A tyrosine, with its broad aromatic ring and hydrogen-bonding hydroxyl, sits in a loop of Fc receptor-like protein 5 from the fish group Percomorphaceae. This protein, possibly represented here by just one domain, is the target for a 93-residue helical minibinder. All structures and outcomes below come from a structure prediction model, and none has been tested in the laboratory.

Target sequence: MDQTSLLWLFVSSLLFCTTNQASLTVSPSRSQMFKGEFVSLSCEEDDSSAGWKLRRNTTRDTRKECEDGWGIPAGSSCNISYMLPWDSGVYWCESREGATSNRINITVTGKIRLWS

Starting binder: QKKEKEEKEIEQFEKFLEKIEKDFEDLLKKAKDGKISKEELLEKFDKLEEEFVKNHRKFLKKSKESDEERKKMIHPAIRALIKFEDIILEFLQ

Folding the sequences together gives this model.
């Protein structure tokens, strides 16, 4: 195995380690929300060609994309203009090839739900 | 033509808000008259809130990313929903 092949393997390893990554952020920057709050989720990615999408699991949704009706896409963000308890769940970014970002578990509570 | 179409969609959403507000008021009246239980009030309020949020998200989804006119309608609609929630919480006390 020559020097060029080893260098290519090393460079390829670095590219796989530093590419195909995304970070999910939420604004406001917390996991606990009240009903009615505006929440913005952003998928910050190092490679926009990897097809990163915001997804969630809730009691009503399984791996559902922002564009499928749970949020309003805005550039790299997904906005939820009125949080409901049914929006509670796990949120992440997912690439076309199935890579995932960090996961954020959002809990939504409401005053009326507390009475039941 | 673009502004005319946008204005018509805003008017349709305004009419929806008027309907949903009436539905909340009717629900509250039934509860105050003793015609439904507190459990029924909570269940029906949840369904009206779900209908509101579904239509609200649908209305925003039709807008362009920077559509400030649609965003301006969101704050009054949200304030109205919060007002009804507060009234129901007070009634349940």
């Amino acid at each position: 195995m020559d020097q060029t092949s080893l260098l290519w393997l090393f460079v390829s390893s670095l590219l796989f380690c530093t590419t195909n990554q995304a970070s999910l952020t939420v604004s406001p920057s917390r996991s606990q929300m009240f009903k009615g709050e505006f929440v913005s989720l952003s998928c910050e990615e190092d490679d926009s060609s990897a097809g990163w999408k915001l997804r969630r699991n809730t009691t009503r949704d399984t791996r559902k994309e922002c564009e499928d009706g749970w949020g309003i896409p805005a550039g790299s963000s997904c906005n939820i203009s009125y949080m409901l308890p049914w929006d509670s769940g796990v949120y992440w970014c997912e690439s076309r090839e199935g890579a995932t970002s960090n996961r954020i578990n959002i809990t939504v509570t409401g005053k009326i739900r507390l009475w039941s | 033509q673009k502004k005319e179409k946008e204005e018509k969609e805003i008017e349709q959403f305004e009419k929806f808000l008027e309907k949903i507000e009436k539905d909340f008021e009717d629900l509250l009246k039934k509860a105050k008259d003793g015609k439904i239980s507190k459990e029924e009030l909570l269940e029906k309020f949840d369904k009206l809130e779900e209908e509101f949020v579904k239509n609200h998200r649908k209305f925003l989804k039709k807008s362009k990313e920077s559509d400030e006119e649609r965003k301006k309608m969101i704050h009054p609609a949200i304030r109205a929903l919060i007002k009804f929630e507060d009234i129901i919480l007070e009634f349940l006390q």

Each candidate carries substitutions in the binder and is compared with the working design, the best so far. At first that is the starting binder, which the model cannot place on the target with confidence.

How does E49Y/E65D/L89A compare with the starting binder?

Result: It scores below it and is dropped. The candidate trades an acid for an aromatic ring in helix 2 and shortens side chains in the following loop and helix 3. Neither binder docks convincingly, so contacts cannot explain the difference.

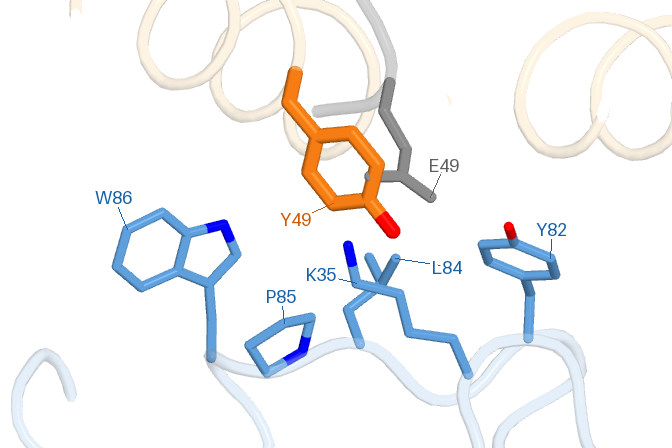
E49Y near target K35, Y82 and L84, with the old side chain gray, the new one orange and target residues blue. In every panel, a dashed line is a polar contact in that particular model; the discussion ignores those that don't recur across predictions.

What does E49D/R57I/I88L do?

Result: Computed binding goes down, and the starting binder stays. Helix 2 gets a shorter acid and loses a positive charge, while helix 3 swaps one hydrophobic shape for another. Placement remains uncertain, leaving no interactions to interpret.

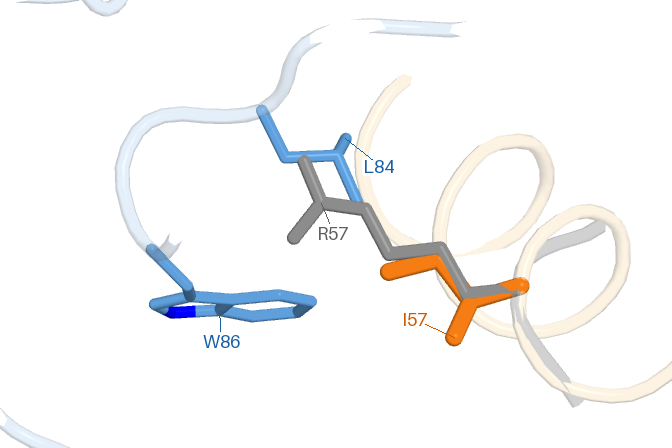
R57I near target L84 and W86, with the old binder overlaid on the new pose.

How does D46E/E85T fare?

Result: The pair is predicted to be advantageous and becomes the working design. A credible complex now appears, in which E46 on helix 2 forms a salt bridge with target K35, and T85 on helix 3 hydrogen-bonds to target Y82. Glutamate's extra reach and threonine's compact hydroxyl plausibly suit these partners, although their contributions cannot be separated.

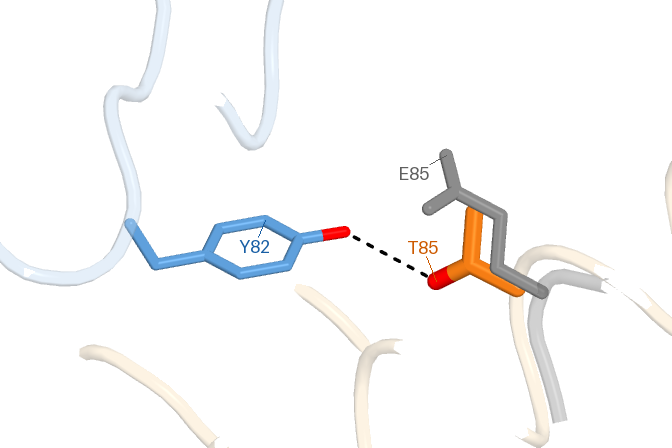
E85T beside target Y82, with the old binder overlaid on the new pose.

What follows from Q1S/K44R/L89V?

Result: These substitutions are predicted to be tolerated, with no gain, so they are not kept. Positions 1 and 44 have no lasting partner on the target either way, and V89 rests against target I112 as leucine does. The salt bridge from E46 to target K35 disappears without an evident net cost.

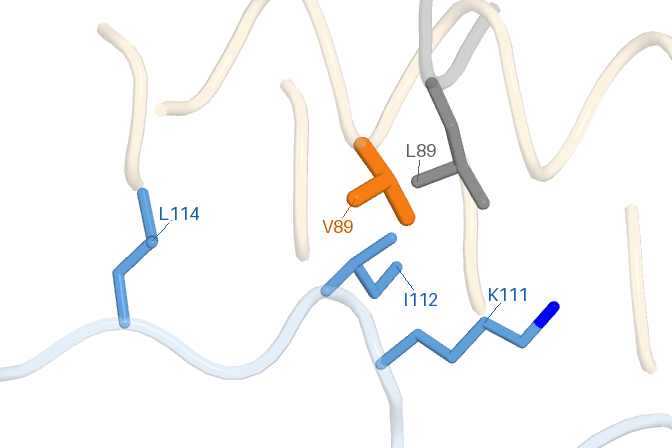
L89V with target K111, I112 and L114.

Where does D26N/K58E/I78A rank?

Result: Below the working design, which stays. The binder no longer settles into a reliable position. Of the replaced residues, only I78 in helix 3 has a steady contact, against target S81. Trimming it to alanine may remove useful packing, but the charge changes in helices 1 and 2 could also matter.

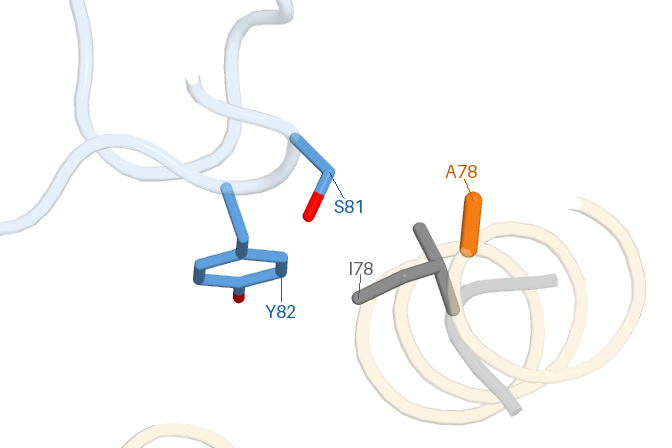
I78A with target S81 and Y82.

What is the effect of E49D/L81K?

Result: Computed binding falls sharply, and the candidate is discarded, its docking now uncertain. In the working design, E49 lies along target K35 and Y82, making a salt bridge to the lysine and a hydrogen bond to the tyrosine, while L81 leans on the same ring. Aspartate may be too short, and lysine brings charge to a hydrophobic contact. Either could be responsible.

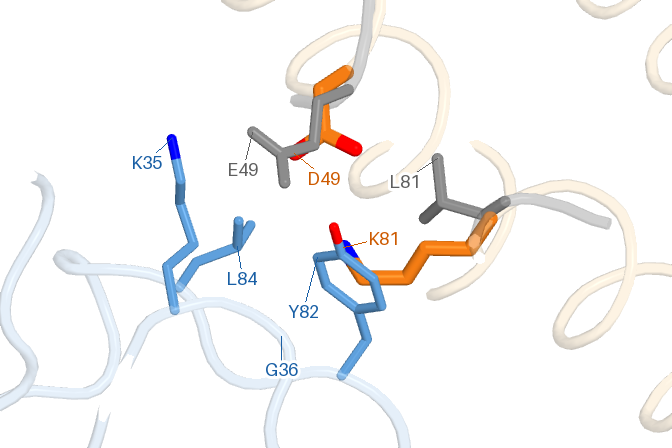
E49D/L81K overlaid on the earlier pose, near target K35, G36, Y82 and L84.

What happens with E49Q alone?

Result: It is predicted to be severely damaging, so E49 stays. The model loses confidence in the whole arrangement. Glutamine matches glutamate's length and can still hydrogen-bond, but cannot form a salt bridge with target K35. This suggests that the carboxylate itself matters, where it meets both that lysine and target Y82.

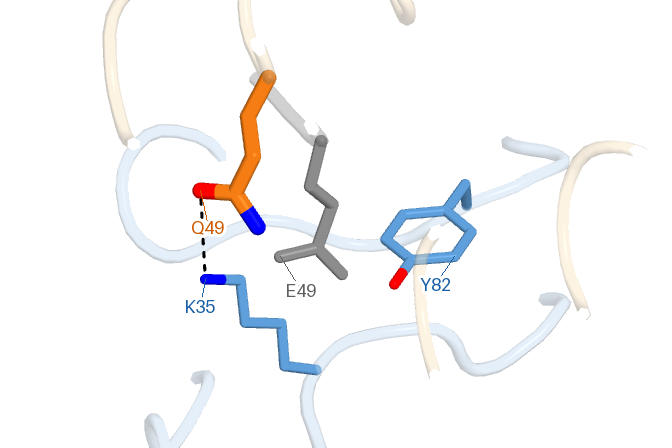
E49Q with target K35 and Y82.

How does K64R compare?

Result: It scores level with the working design and is not adopted. K64, in the loop after helix 2, only grazes target E67, and arginine finds no stable partner. So faint a contact apparently contributes little.

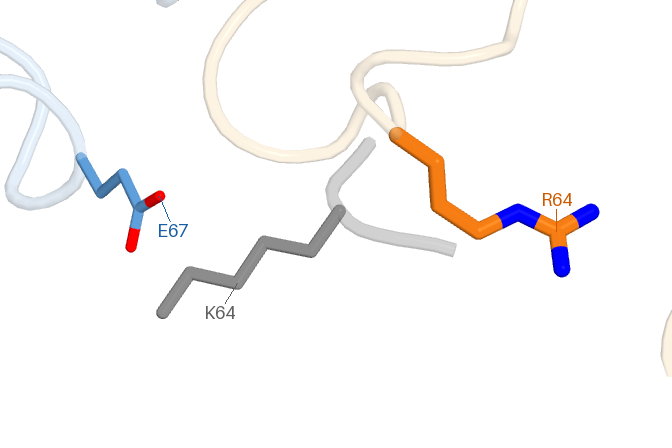
K64R near target E67.

What comes of E46D/E49P/R57L?

Result: The candidate scores far below the working design and is rejected. No dependable complex remains. The substitutions alter both acids that pair with target K35, and proline can distort helix 2. Leucine also cannot reproduce R57's salt bridge to target D87 or its hydrogen bond to the backbone of target Y82. Removing the like charge near target R56 evidently does not compensate.

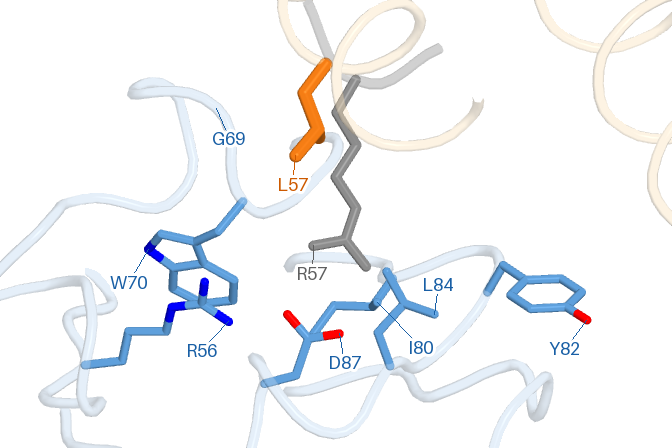
R57L overlaid on the earlier pose, with target residues including R56, Y82 and D87.

How does the binder respond to E49P/E50P/L89I?

Result: Computed binding drops steeply, and the working design stands. With docking now unresolved, E49's links to target K35 and Y82 are gone, as is E50's contact with target W86. Adjacent prolines probably disrupt helix 2 as well, since they lack the backbone NH that a helix needs. Any effect of L89I, at the contact with target I112, is hidden.

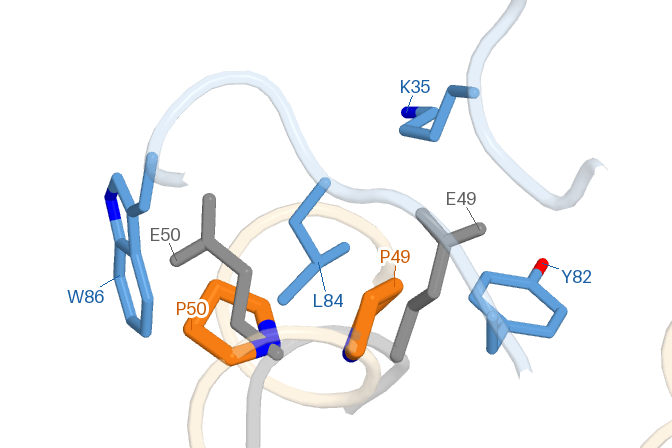
E49P/E50P overlaid on the earlier pose, near target K35, Y82, L84 and W86.

What does V53F/L81Y do?

Result: The pair is predicted to be very damaging and is set aside. V53 in helix 2 nestles against target Y82 and L84, and L81 also touches that tyrosine. With aromatic rings at both positions, the model finds no convincing fit. Crowding is a likely reason, though neither substitution can be singled out.

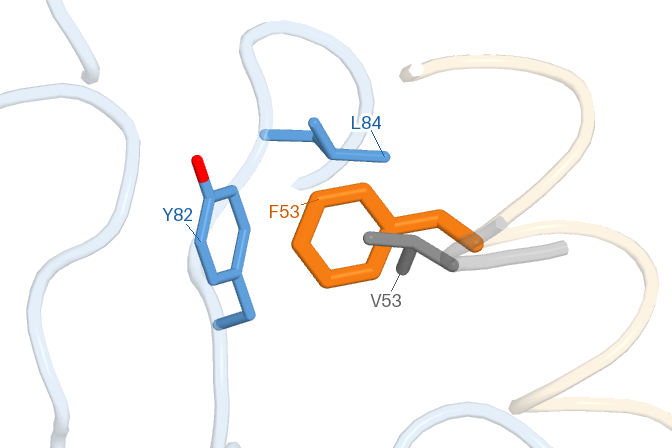
V53F overlaid on the earlier pose, beside target Y82 and L84.

Where does E50M/R57N/K61N rank?

Result: Far below the working design, so it goes no further. The complex becomes uncertain once E50 (against target W86), R57 (bonded to target D87 and the Y82 backbone) and loop residue K61 (against target D68) are replaced. Asparagine is shorter than arginine or lysine and uncharged, so it probably serves those acidic partners poorly.

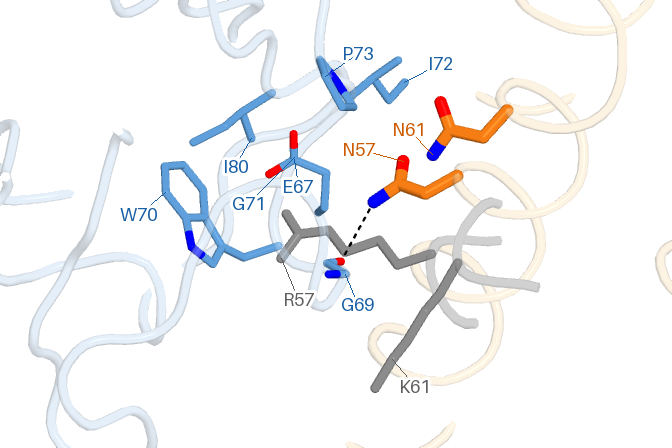
R57N/K61N with target residues including E67, W70, I72 and I80.

What is the outcome of E46S/E50S/Q93E?

Result: Computed binding goes down heavily, and nothing is carried forward. The binder again lacks a well-defined position. Serine offers neither E46's charge for target K35 nor E50's long side chain for target W86. Terminal Q93 only brushes target L114, making the helix 2 substitutions the likelier causes.

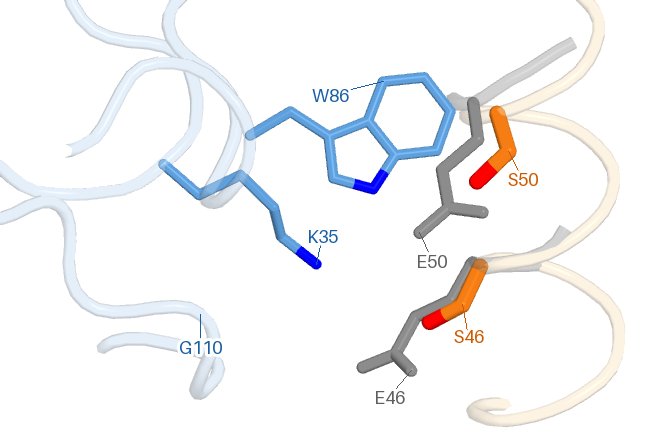
E46S/E50S overlaid on the earlier pose, near target K35, W86 and G110.

How does I82H fare?

Result: It is predicted to be advantageous and joins the working design. The binder's I82, in helix 3, simply lies against target Y82. Histidine keeps that contact, also touches target G36 and hydrogen-bonds to its backbone. A ring with polar nitrogens seems well suited to a spot offering both an aromatic surface and exposed backbone. Elsewhere, I78 gains contact with target Y82, and T85 with target I112.

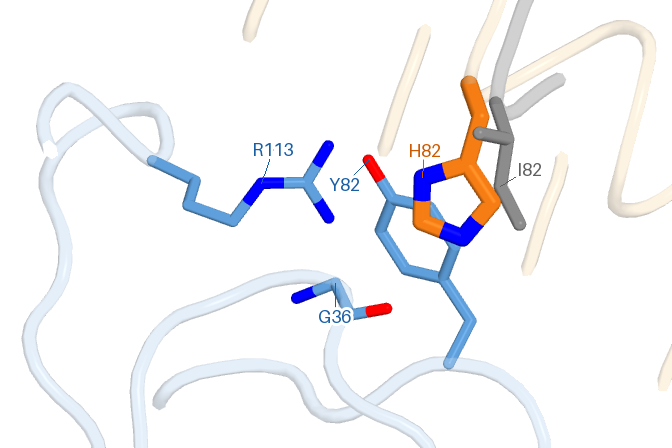
I82H with target G36, Y82 and R113.

What follows from D33E/F45Y/I74A?

Result: Computed binding goes up, and all three are kept. The contacts do not explain why. Position 33 in helix 1 has no steady target partner, and A74 in helix 3 gives up isoleucine's contact with target I72. In helix 2, F45 rests on target I112, whereas Y45 merely skims target Y82. T85 also loses its contact with target I112.

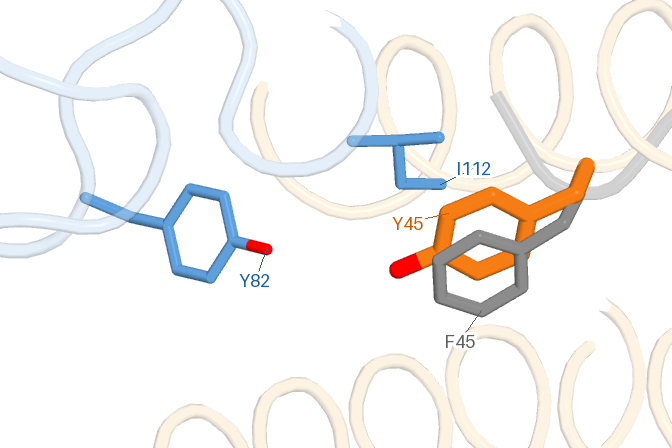
F45Y with target Y82 and I112.

What is the effect of D67N?

Result: It is predicted to be tolerated but brings no benefit, so D67 stays. This binder loop position has no persistent target contact as either acid or amide, which fits the indifference to its charge.

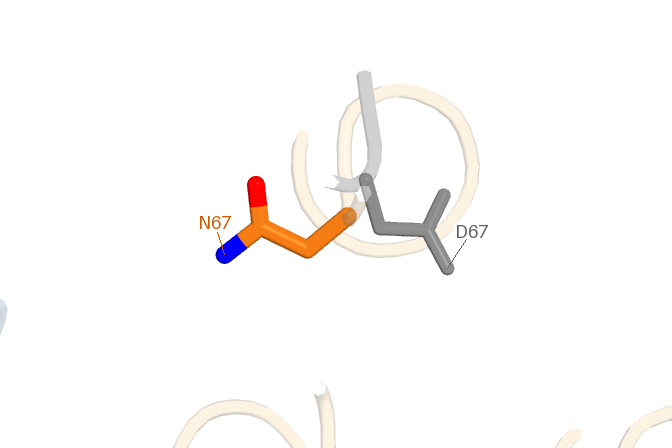
D67N, with no target residue close enough to be drawn.

How does D67N/K71Q/H75D compare?

Result: Computed binding is essentially unchanged, as is the working design. Positions 67 and 75 still lack steady partners, while Q71, early in helix 3, gains only a glancing touch on target I72. These positions appear peripheral.

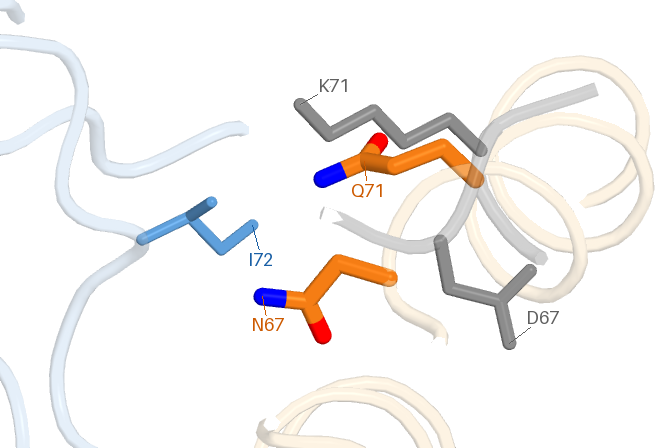
K71Q/D67N with target I72.

What comes of L42V/R70K/K71Q?

Result: The candidate scores above the working design and replaces it. In helix 2, L42 contacts target I112, while V42 meets both I112 and L114, and Y45 now settles against I112 too. In the binder's loop, K61 loses touch with target G69 but gains a salt bridge to target D68, and K62 adds a backbone hydrogen bond with target E67.

Position 70 remains without a steady partner, and Q71 only skirts target I72. Since K71Q also appears in a candidate with no net change, the smaller valine is the most plausible contributor, perhaps by letting the helix seat more closely. It is not tested alone, however.

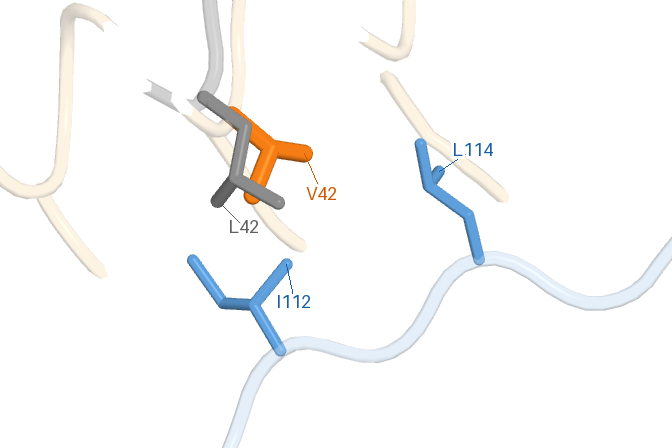
L42V with target I112 and L114.

What happens with L81F?

Result: It is predicted to be damaging, and leucine stays. Phenylalanine still lies against target Y82, but E46 loses its salt bridge to target K35, and K61 loses both its packing and its salt bridge with target D68. The larger ring may nudge the binder enough to loosen distant contacts.

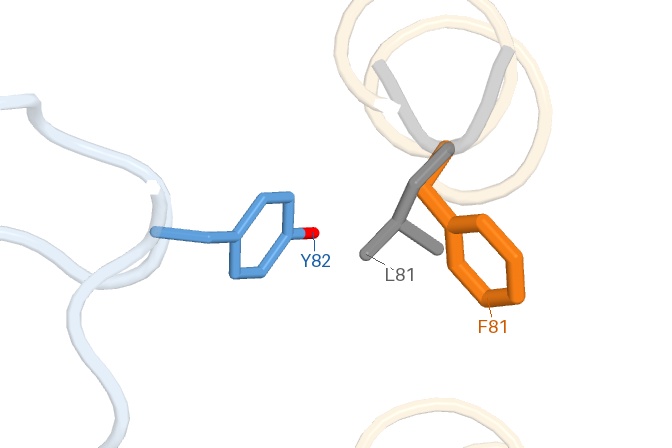
L81F beside target Y82.

The best design overall carries D33E/L42V/F45Y/D46E/R70K/K71Q/I74A/I82H/E85T. It scores far above the starting binder, and its interface is predicted with confidence.

Final binder: QKKEKEEKEIEQFEKFLEKIEKDFEDLLKKAKEGKISKEELVEKYEKLEEEFVKNHRKFLKKSKESDEEKQKMAHPAIRALHKFTDIILEFLQ

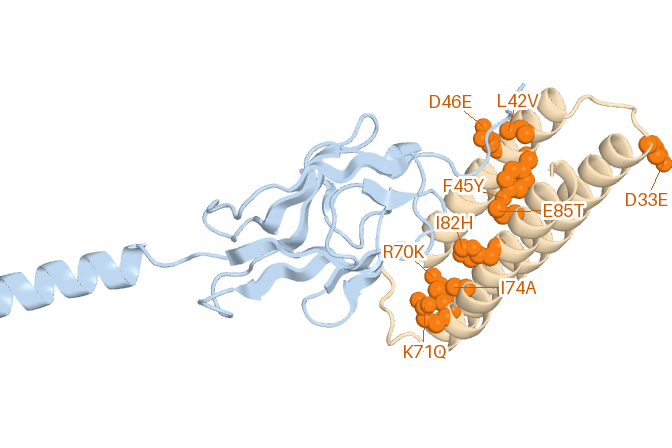
The final complex, with the target pale blue, the binder pale orange and side chains that differ from the start as orange spheres.

The predictions favor a binder that surrounds target Y82 using helices 2 and 3. The clearest requirement is glutamate at binder position 49, which engages both that tyrosine and target K35, with E46 as a further partner for the lysine. Around the ring, they favor moderately sized hydrophobic side chains at V53, I78 and L81, a small hydroxyl at T85, and histidine at position 82 to reach the backbone of target G36. Of these, only positions 49, 81 and 82 are tested singly.

Farther out, the modelled interface uses positive side chains, with R57 meeting target D87, and K61 and K62 meeting target D68. The long side chains of E50 and K54 lie against target W86, while L60 and E65 touch target I72. Hydrophobic surface from V42, Y45, L89 and L92 covers the patch formed by target I112 and L114.

The predictions argue against neutralizing E49 or putting a large ring at position 81. Less certainly, because these substitutions come in groups, they disfavor shortening the acids at 46, 49 and 50, replacing R57, enlarging V53, trimming I78, adding charge at 81 and placing proline in helix 2. The substitutions tried at binder positions 64, 67 and 75 leave computed binding about where it is.